Interviewer: The binder, a nanobody, covers a short helix, the loop after it and neighbouring strands of a PilZ domain-containing protein from Desulfoluna.

The target sequence is MLDTILVKEDLQAFITCPSCHRVKEQDVSTFMGVECHVKIRCRCSCGHSFHVQLERRQFLRKDVSLPVVCKIEERGYRLSGTVTDLSQSGLRVRLVTSVPLEVGMRVDLSFHLDDRDHSLVEKFGTIRSISDLEVGMAFDSTQHYGKLGLYIEFH

The starting nanobody, numbered sequentially rather than by an antibody scheme, is QVQLVESGGGLVQAGGSLRLSCAASGRTFSDYDMGWFRQAPGKERDIVAAILRNGDITYYADSVKGRFTISRDNAKNTVYLQMNSLKPEDTAVYYCNARRPRLGGIRAATSWGQGTQVTVSS

Co-folded model of the target and the binder:
Amino acid sequence: MLDTILVKEDLQAFITCPSCHRVKEQDVSTFMGVECHVKIRCRCSCGHSFHVQLERRQFLRKDVSLPVVCKIEERGYRLSGTVTDLSQSGLRVRLVTSVPLEVGMRVDLSFHLDDRDHSLVEKFGTIRSISDLEVGMAFDSTQHYGKLGLYIEFH
Amino acid sequence: QVQLVESGGGLVQAGGSLRLSCAASGRTFSDYDMGWFRQAPGKERDIVAAILRNGDITYYADSVKGRFTISRDNAKNTVYLQMNSLKPEDTAVYYCNARRPRLGGIRAATSWGQGTQVTVSS
């Protein structure tokens, strides 16, 4: 049985033996310079041997440059811009043109990732900050099924 | 700082076996995670296997799983790589690596041996 263990920011992992349930806090920095996920074999002091997969969740904020269309049905706006910053909780967009916007407006977001498949993302967001052409938005849901979640964690 | 000397390389026919040794000098060998890496001509140095300082956690590259075994003897300050069922694609210079995790604000330290040639003839 292969369990996945998330590596903490300090490169520590809590490894639990599936036989005796002993938990060990282990420094795994030796493995994390190769890839963001690594399969290791562990031998517990109880004698049981097992495998786990280590996964490093970098930070959740990613600098990007992705064309985006923002639709604001409240005002009938359809705005073009570029996603410059992407995280699990939200994103920042630099708009092509300045329009009257207000914090709290709901935005329908549509953009393609720069992954292999150029995956389409359609999400709802709420405006949280406005500075000239830069608009910060929070996603209405932070549960990102499909390609967006993988993109944020692994790209 | 630790110094590493590899030995046990050589020429062997496909299907054969070799055992590499890496002797470490210096204090606190037991604080170091140990690894074997290899580099074929024109290729980047790749990890082959690693064993953490307590000997209880190991890693193997997919290309060597089931054929190679890493082990360590902290009393002798030595790490080993048993190489069985050797293939021509295992031909490379094999390097021993010692890595100390970050401790008390001091960044991690890494030491490399000078390498030992393994050549597997078909």

Designer: Every structure and binding outcome here is computed, and none is measured.

Interviewer: The binder's Tyr59, in CDR2, rests against target Phe31 and Val38. How does binding shift with Tyr59 to Thr?

Designer: It shifts downward in the prediction, and no reliable pose emerges. In this arrangement, threonine may cover too little of that hydrophobic patch.

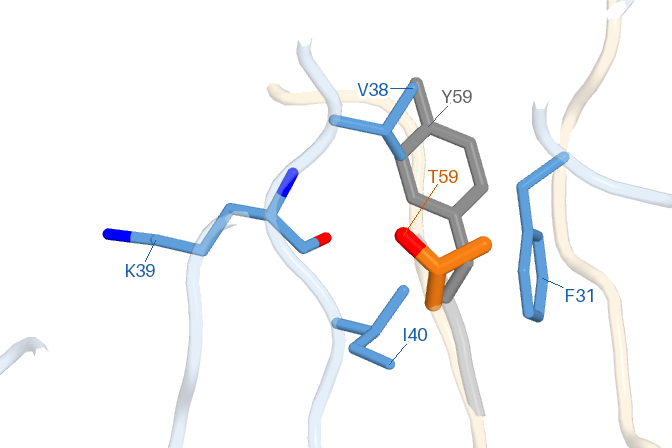
Tyr59 to Thr near Phe31 and Val38, with the old side chain gray, the new one orange and target residues blue. These views use one predicted model apiece and draw its polar contacts as dashes; the text follows the consensus of the predictions, so the two can differ.

Interviewer: Arg99, in CDR3, leans on target Thr30. Characterise the effect of Arg99 to Asn.

Designer: Neutral: predicted binding is about the same. Asparagine hydrogen-bonds to Thr30, perhaps an even trade for the packing. The starting design remains the running best.

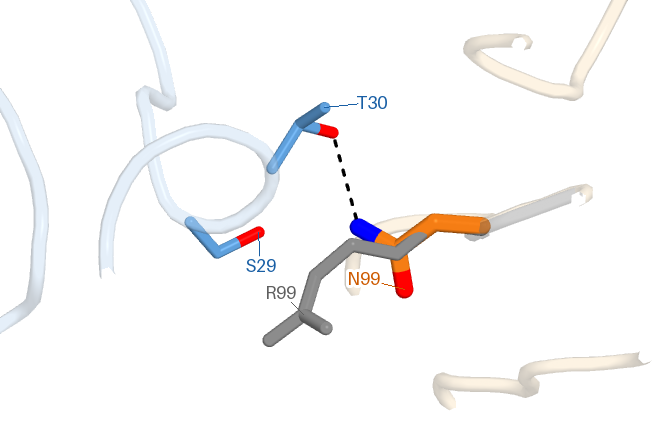
Arg99 to Asn beside target Ser29 and Thr30.

Interviewer: Back at Tyr59, on target Phe31 and Val38, how does Tyr59 to Asn fare?

Designer: It is predicted to fare far worse, without a dependable pose. A polar amide probably suits those greasy neighbours poorly.

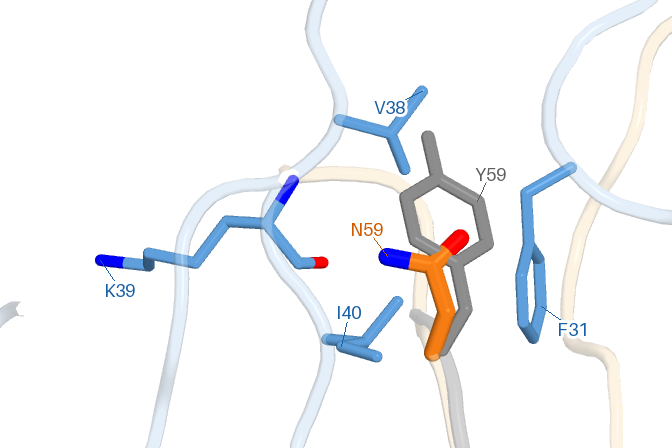
Tyr59 to Asn near target Phe31 and Val38.

Interviewer: Leu52, in CDR2, touches target Gln26, Thr30 and Phe31. What does Leu52 to Phe do to affinity?

Designer: It sharply reduces predicted affinity. The mutant has no trustworthy placement, but the ring may crowd the helix.

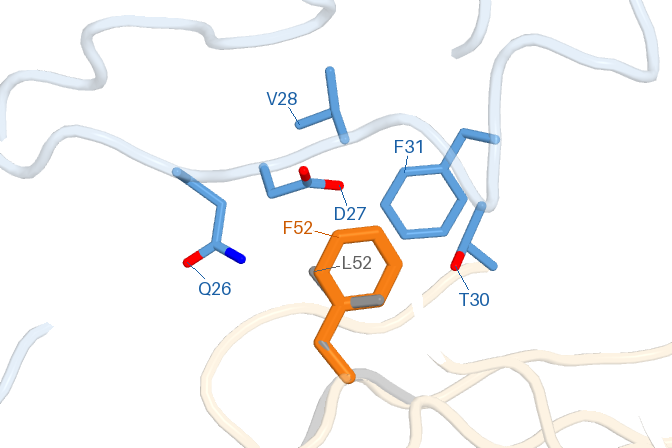
Leu52 to Phe near target Gln26, Thr30 and Phe31.

Interviewer: Ile57, also in CDR2, nestles among target Gln26, Phe31, Ile40 and Cys42. Does Ile57 to Ser shift binding?

Designer: Steeply downward, as modelled, leaving the pose uncertain. Serine would leave this largely hydrophobic hollow underfilled.

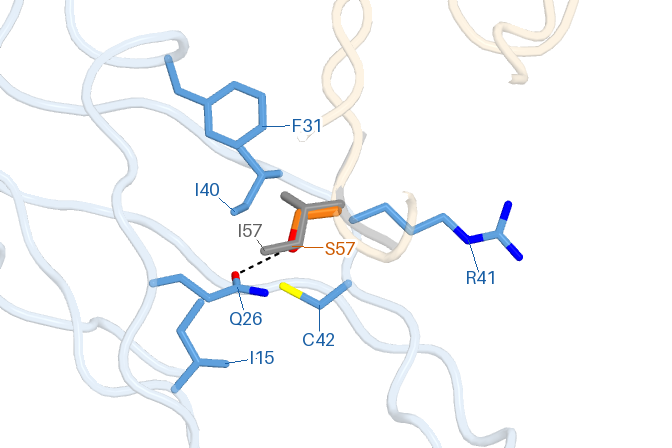
Ile57 to Ser among target Gln26, Phe31, Ile40 and Cys42.

Interviewer: Characterise Ile57 to Trp, in the same hollow.

Designer: Unfavourable: predicted binding suffers, though less than with serine. No convincing pose appears. Tryptophan is hydrophobic but probably too bulky.

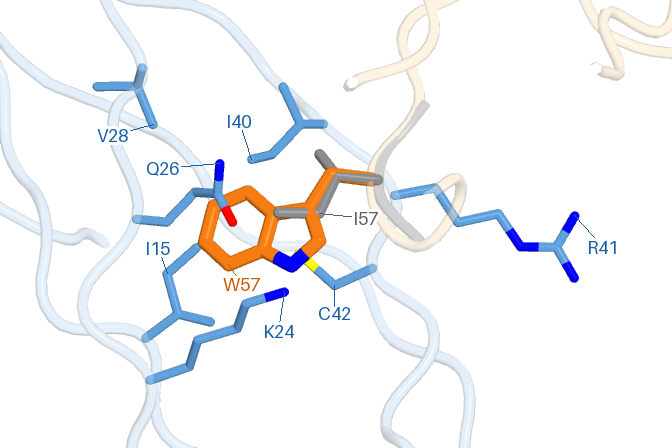
Ile57 to Trp near target Gln26, Ile40 and Cys42.

Interviewer: And how does Ile57 to Thr fare there?

Designer: Far worse in the prediction, again with no settled pose. Threonine branches like isoleucine but is smaller and polar, so both fit and hydrophobicity seem to matter.

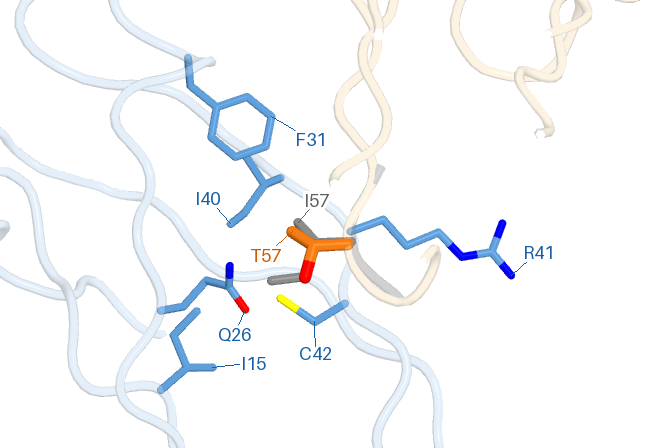
Ile57 to Thr among target Phe31, Ile40 and Cys42.

Interviewer: Asp56, in CDR2, forms a salt bridge with target Lys24 and a backbone-to-backbone hydrogen bond with Arg43. What does Asp56 to Val do to affinity?

Designer: It greatly reduces computed affinity, and the placement is unreliable. Valine cannot pair with the lysine's charge, a likely cause.

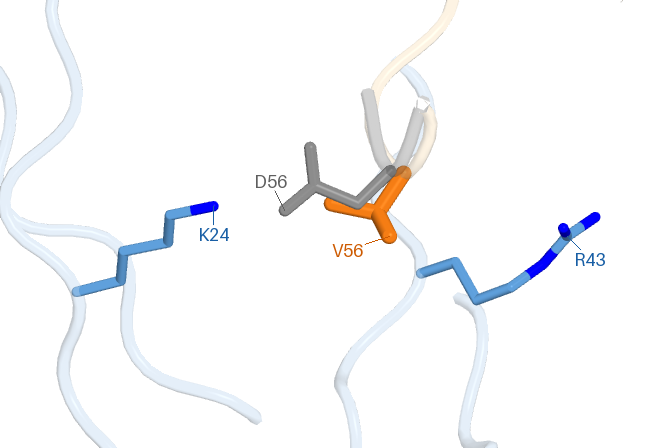
Asp56 to Val beside target Lys24 and Arg43.

Interviewer: How does binding shift with Asp56 to Lys, at that same salt bridge?

Designer: Far downward, by prediction, with no credible pose. A positive charge would presumably be repelled by target Lys24 and Arg43.

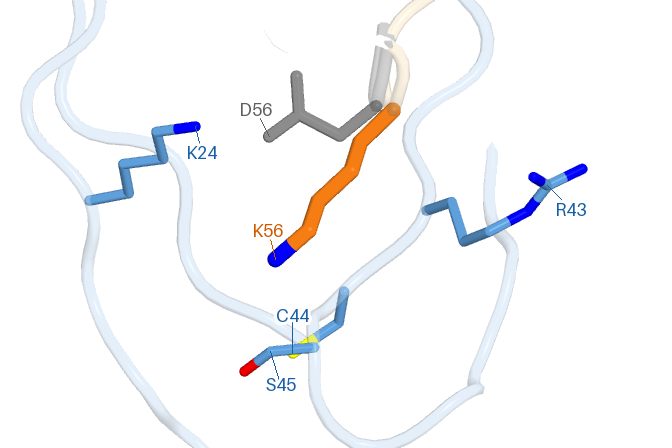
Asp56 to Lys beside target Lys24 and Arg43.

Interviewer: Pro101, in CDR3, sits against target Asp27. Characterise Pro101 to Tyr.

Designer: Strongly unfavourable: predicted binding suffers and the pose is doubtful. There may be no room for so large a ring.

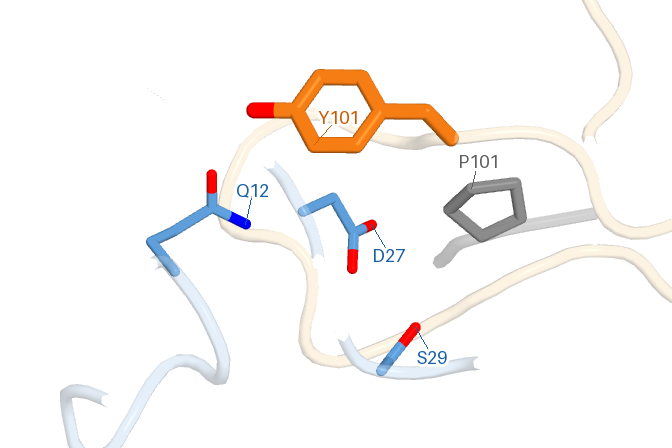
Pro101 to Tyr near target Asp27 and Ser29.

Interviewer: How does Tyr59 to Lys fare, replacing the ring on target Phe31 and Val38?

Designer: Worse, as computed, and without a firm pose. Charge probably sits badly on that patch, with target Lys39 nearby.

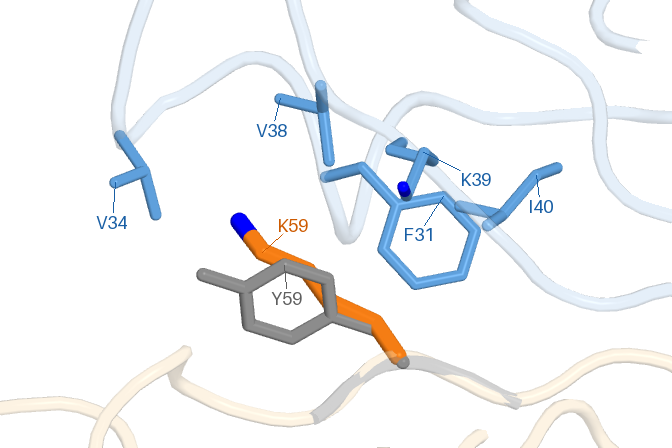
Tyr59 to Lys near target Phe31, Val38 and Lys39.

Interviewer: What does Leu52 to Ser do to affinity, given leucine's contacts with target Gln26, Thr30 and Phe31?

Designer: It raises predicted affinity, making this mutant the running best. Serine only grazes Phe31, and the binder repositions. Considering phenylalanine's result, less bulk here may let the rest of the interface seat better.

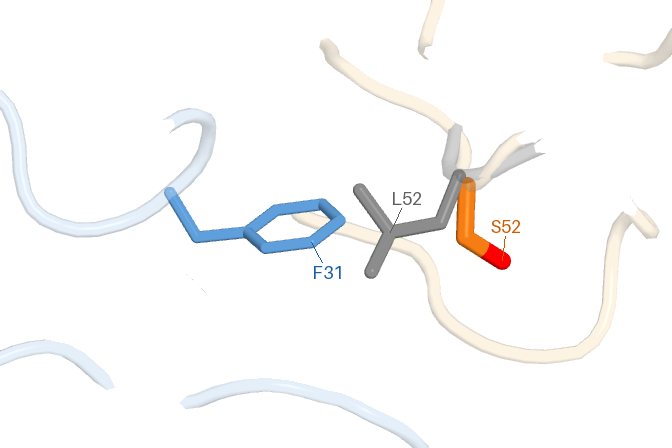
Leu52 to Ser beside target Phe31.

Interviewer: With Ser52 in place, Tyr59 touches target Phe31, Val38 and Ile40. Does Tyr59 to Trp shift binding?

Designer: It hardly shifts in the prediction, so tyrosine stays. Tryptophan keeps those three contacts. The pose moves, bringing binder Phe37 against target Tyr145 and binder Glu44 into a salt bridge with target Lys123, without evident benefit.

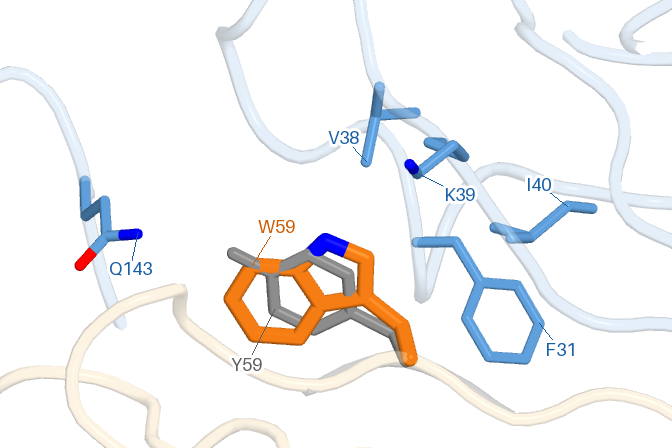
Tyr59 to Trp near target Phe31, Val38 and Ile40.

Interviewer: Arg99 now lies against target Ser29 and Thr30. Characterise Arg99 to Asn on this background.

Designer: Favourable: predicted binding improves, and Asn99 joins Ser52 in the running best. It packs against Thr30 and hydrogen-bonds to it. The pose moves again, and binder Asp46 gains packing and a hydrogen bond to the backbone of target Val34. Binder Asp33 loses its hydrogen bond to Thr30 and approaches the like-charged target Asp27. This substitution was neutral earlier, so its value apparently depends on Ser52.

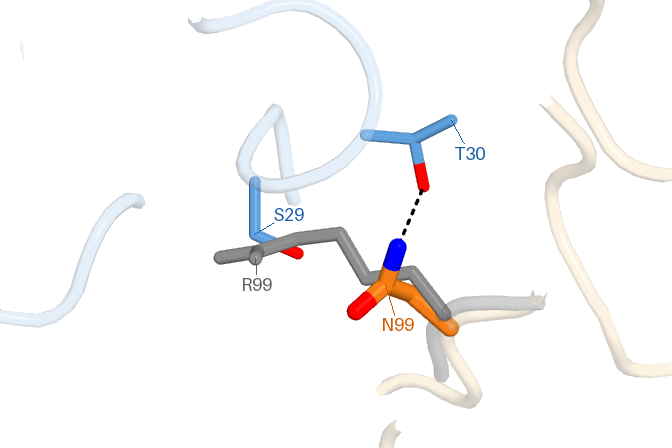
Arg99 to Asn beside target Ser29 and Thr30.

Interviewer: That Asp33, in CDR1, still touches target Thr30, near Asp27. How does Asp33 to Tyr fare?

Designer: Far worse in the model, with no clear pose. Any relief from charge repulsion may be outweighed by crowding at the helix.

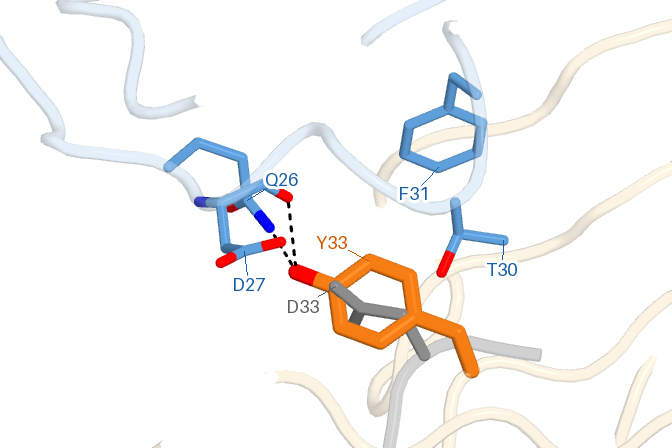
Asp33 to Tyr near target Asp27, Thr30 and Phe31.

Interviewer: Pro101 still rests on target Asp27. What does Pro101 to Gly do to affinity?

Designer: It leaves predicted affinity about alone, so proline stays. Glycine just brushes Asp27 and Ser29. Binder Asn99 gains a hydrogen bond to target Ser29, and the backbone of binder Arg102 gains one to Asp27. However, framework residues Asp46 and Ile47 lose contact with target Val34 and Gly33, respectively. These changes may cancel.

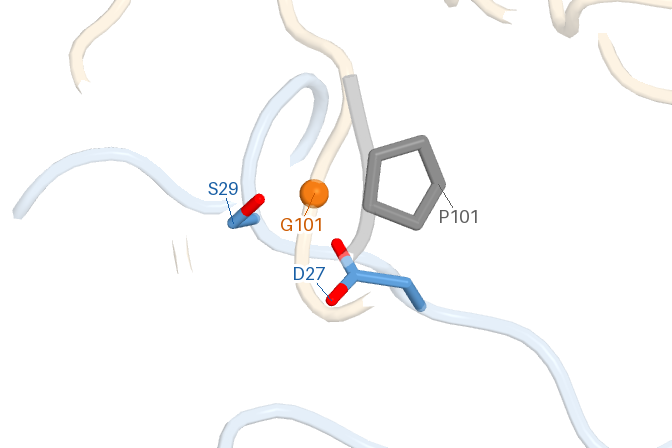
Pro101 to Gly beside target Asp27 and Ser29.

Interviewer: Tyr59 now contacts target Phe31, Val38, Lys39 and Ile40. How does binding shift with Tyr59 to Thr here?

Designer: It shifts upward in the prediction, giving a new running best. Threonine retains Phe31, Val38 and Ile40 and hydrogen-bonds to the Lys39 backbone, while binder Asp33 is no longer close to target Asp27. The same substitution hurt the starting design, so the pose reached with Ser52 and Asn99 probably brings the strand within its reach.

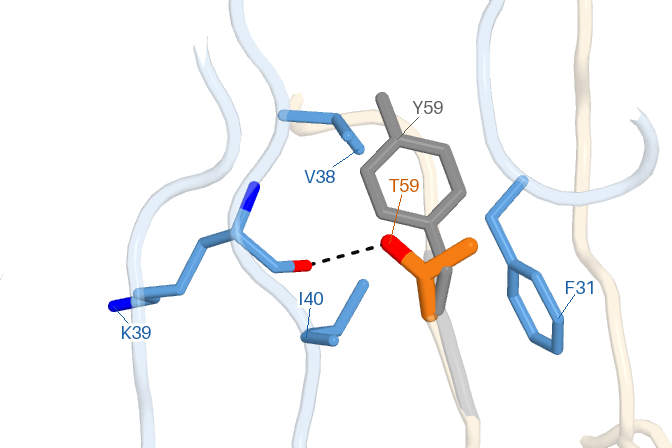
Tyr59 to Thr near target Phe31, Val38, Lys39 and Ile40.

Interviewer: Which design comes out best overall?

Designer: The one combining Leu52 to Ser, Arg99 to Asn and Tyr59 to Thr. It is predicted to bind far better than the start, with moderate confidence in its interface.

Its sequence is QVQLVESGGGLVQAGGSLRLSCAASGRTFSDYDMGWFRQAPGKERDIVAAISRNGDITTYADSVKGRFTISRDNAKNTVYLQMNSLKPEDTAVYYCNANRPRLGGIRAATSWGQGTQVTVSS

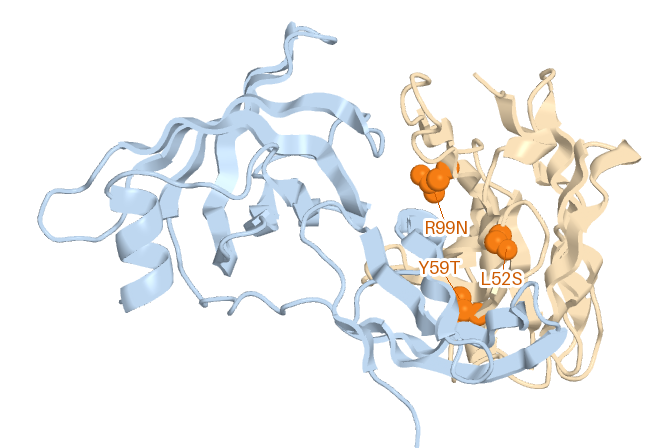
The final complex, with the target pale blue, the binder pale orange and the changed side chains as orange spheres.

Interviewer: What does this target want from a binder?

Designer: The predictions favour an interface centred on CDR2. Binder position 57 wants a medium-sized hydrophobic side chain, isoleucine, against target Phe31, Ile40 and Cys42. Position 56 wants a negative charge facing target Lys24. Backbone hydrogen bonds from binder Asp56 and Thr58 to target Arg43 and Arg41 hold the strand edge, while framework residues cover the loop at target Gly33 and Val34.

Around the helix, they favour small side chains: serine at binder 52, asparagine at 99 once that serine is present, and proline or glycine at 101. With Ser52 and Asn99, position 59 prefers threonine, which both packs and hydrogen-bonds; in the starting pose, tyrosine does better.

They disfavour large rings at 33, 52, 57 and 101, small polar residues at 57, losing or reversing the charge at 56, and, at least in the starting pose, asparagine or lysine at 59.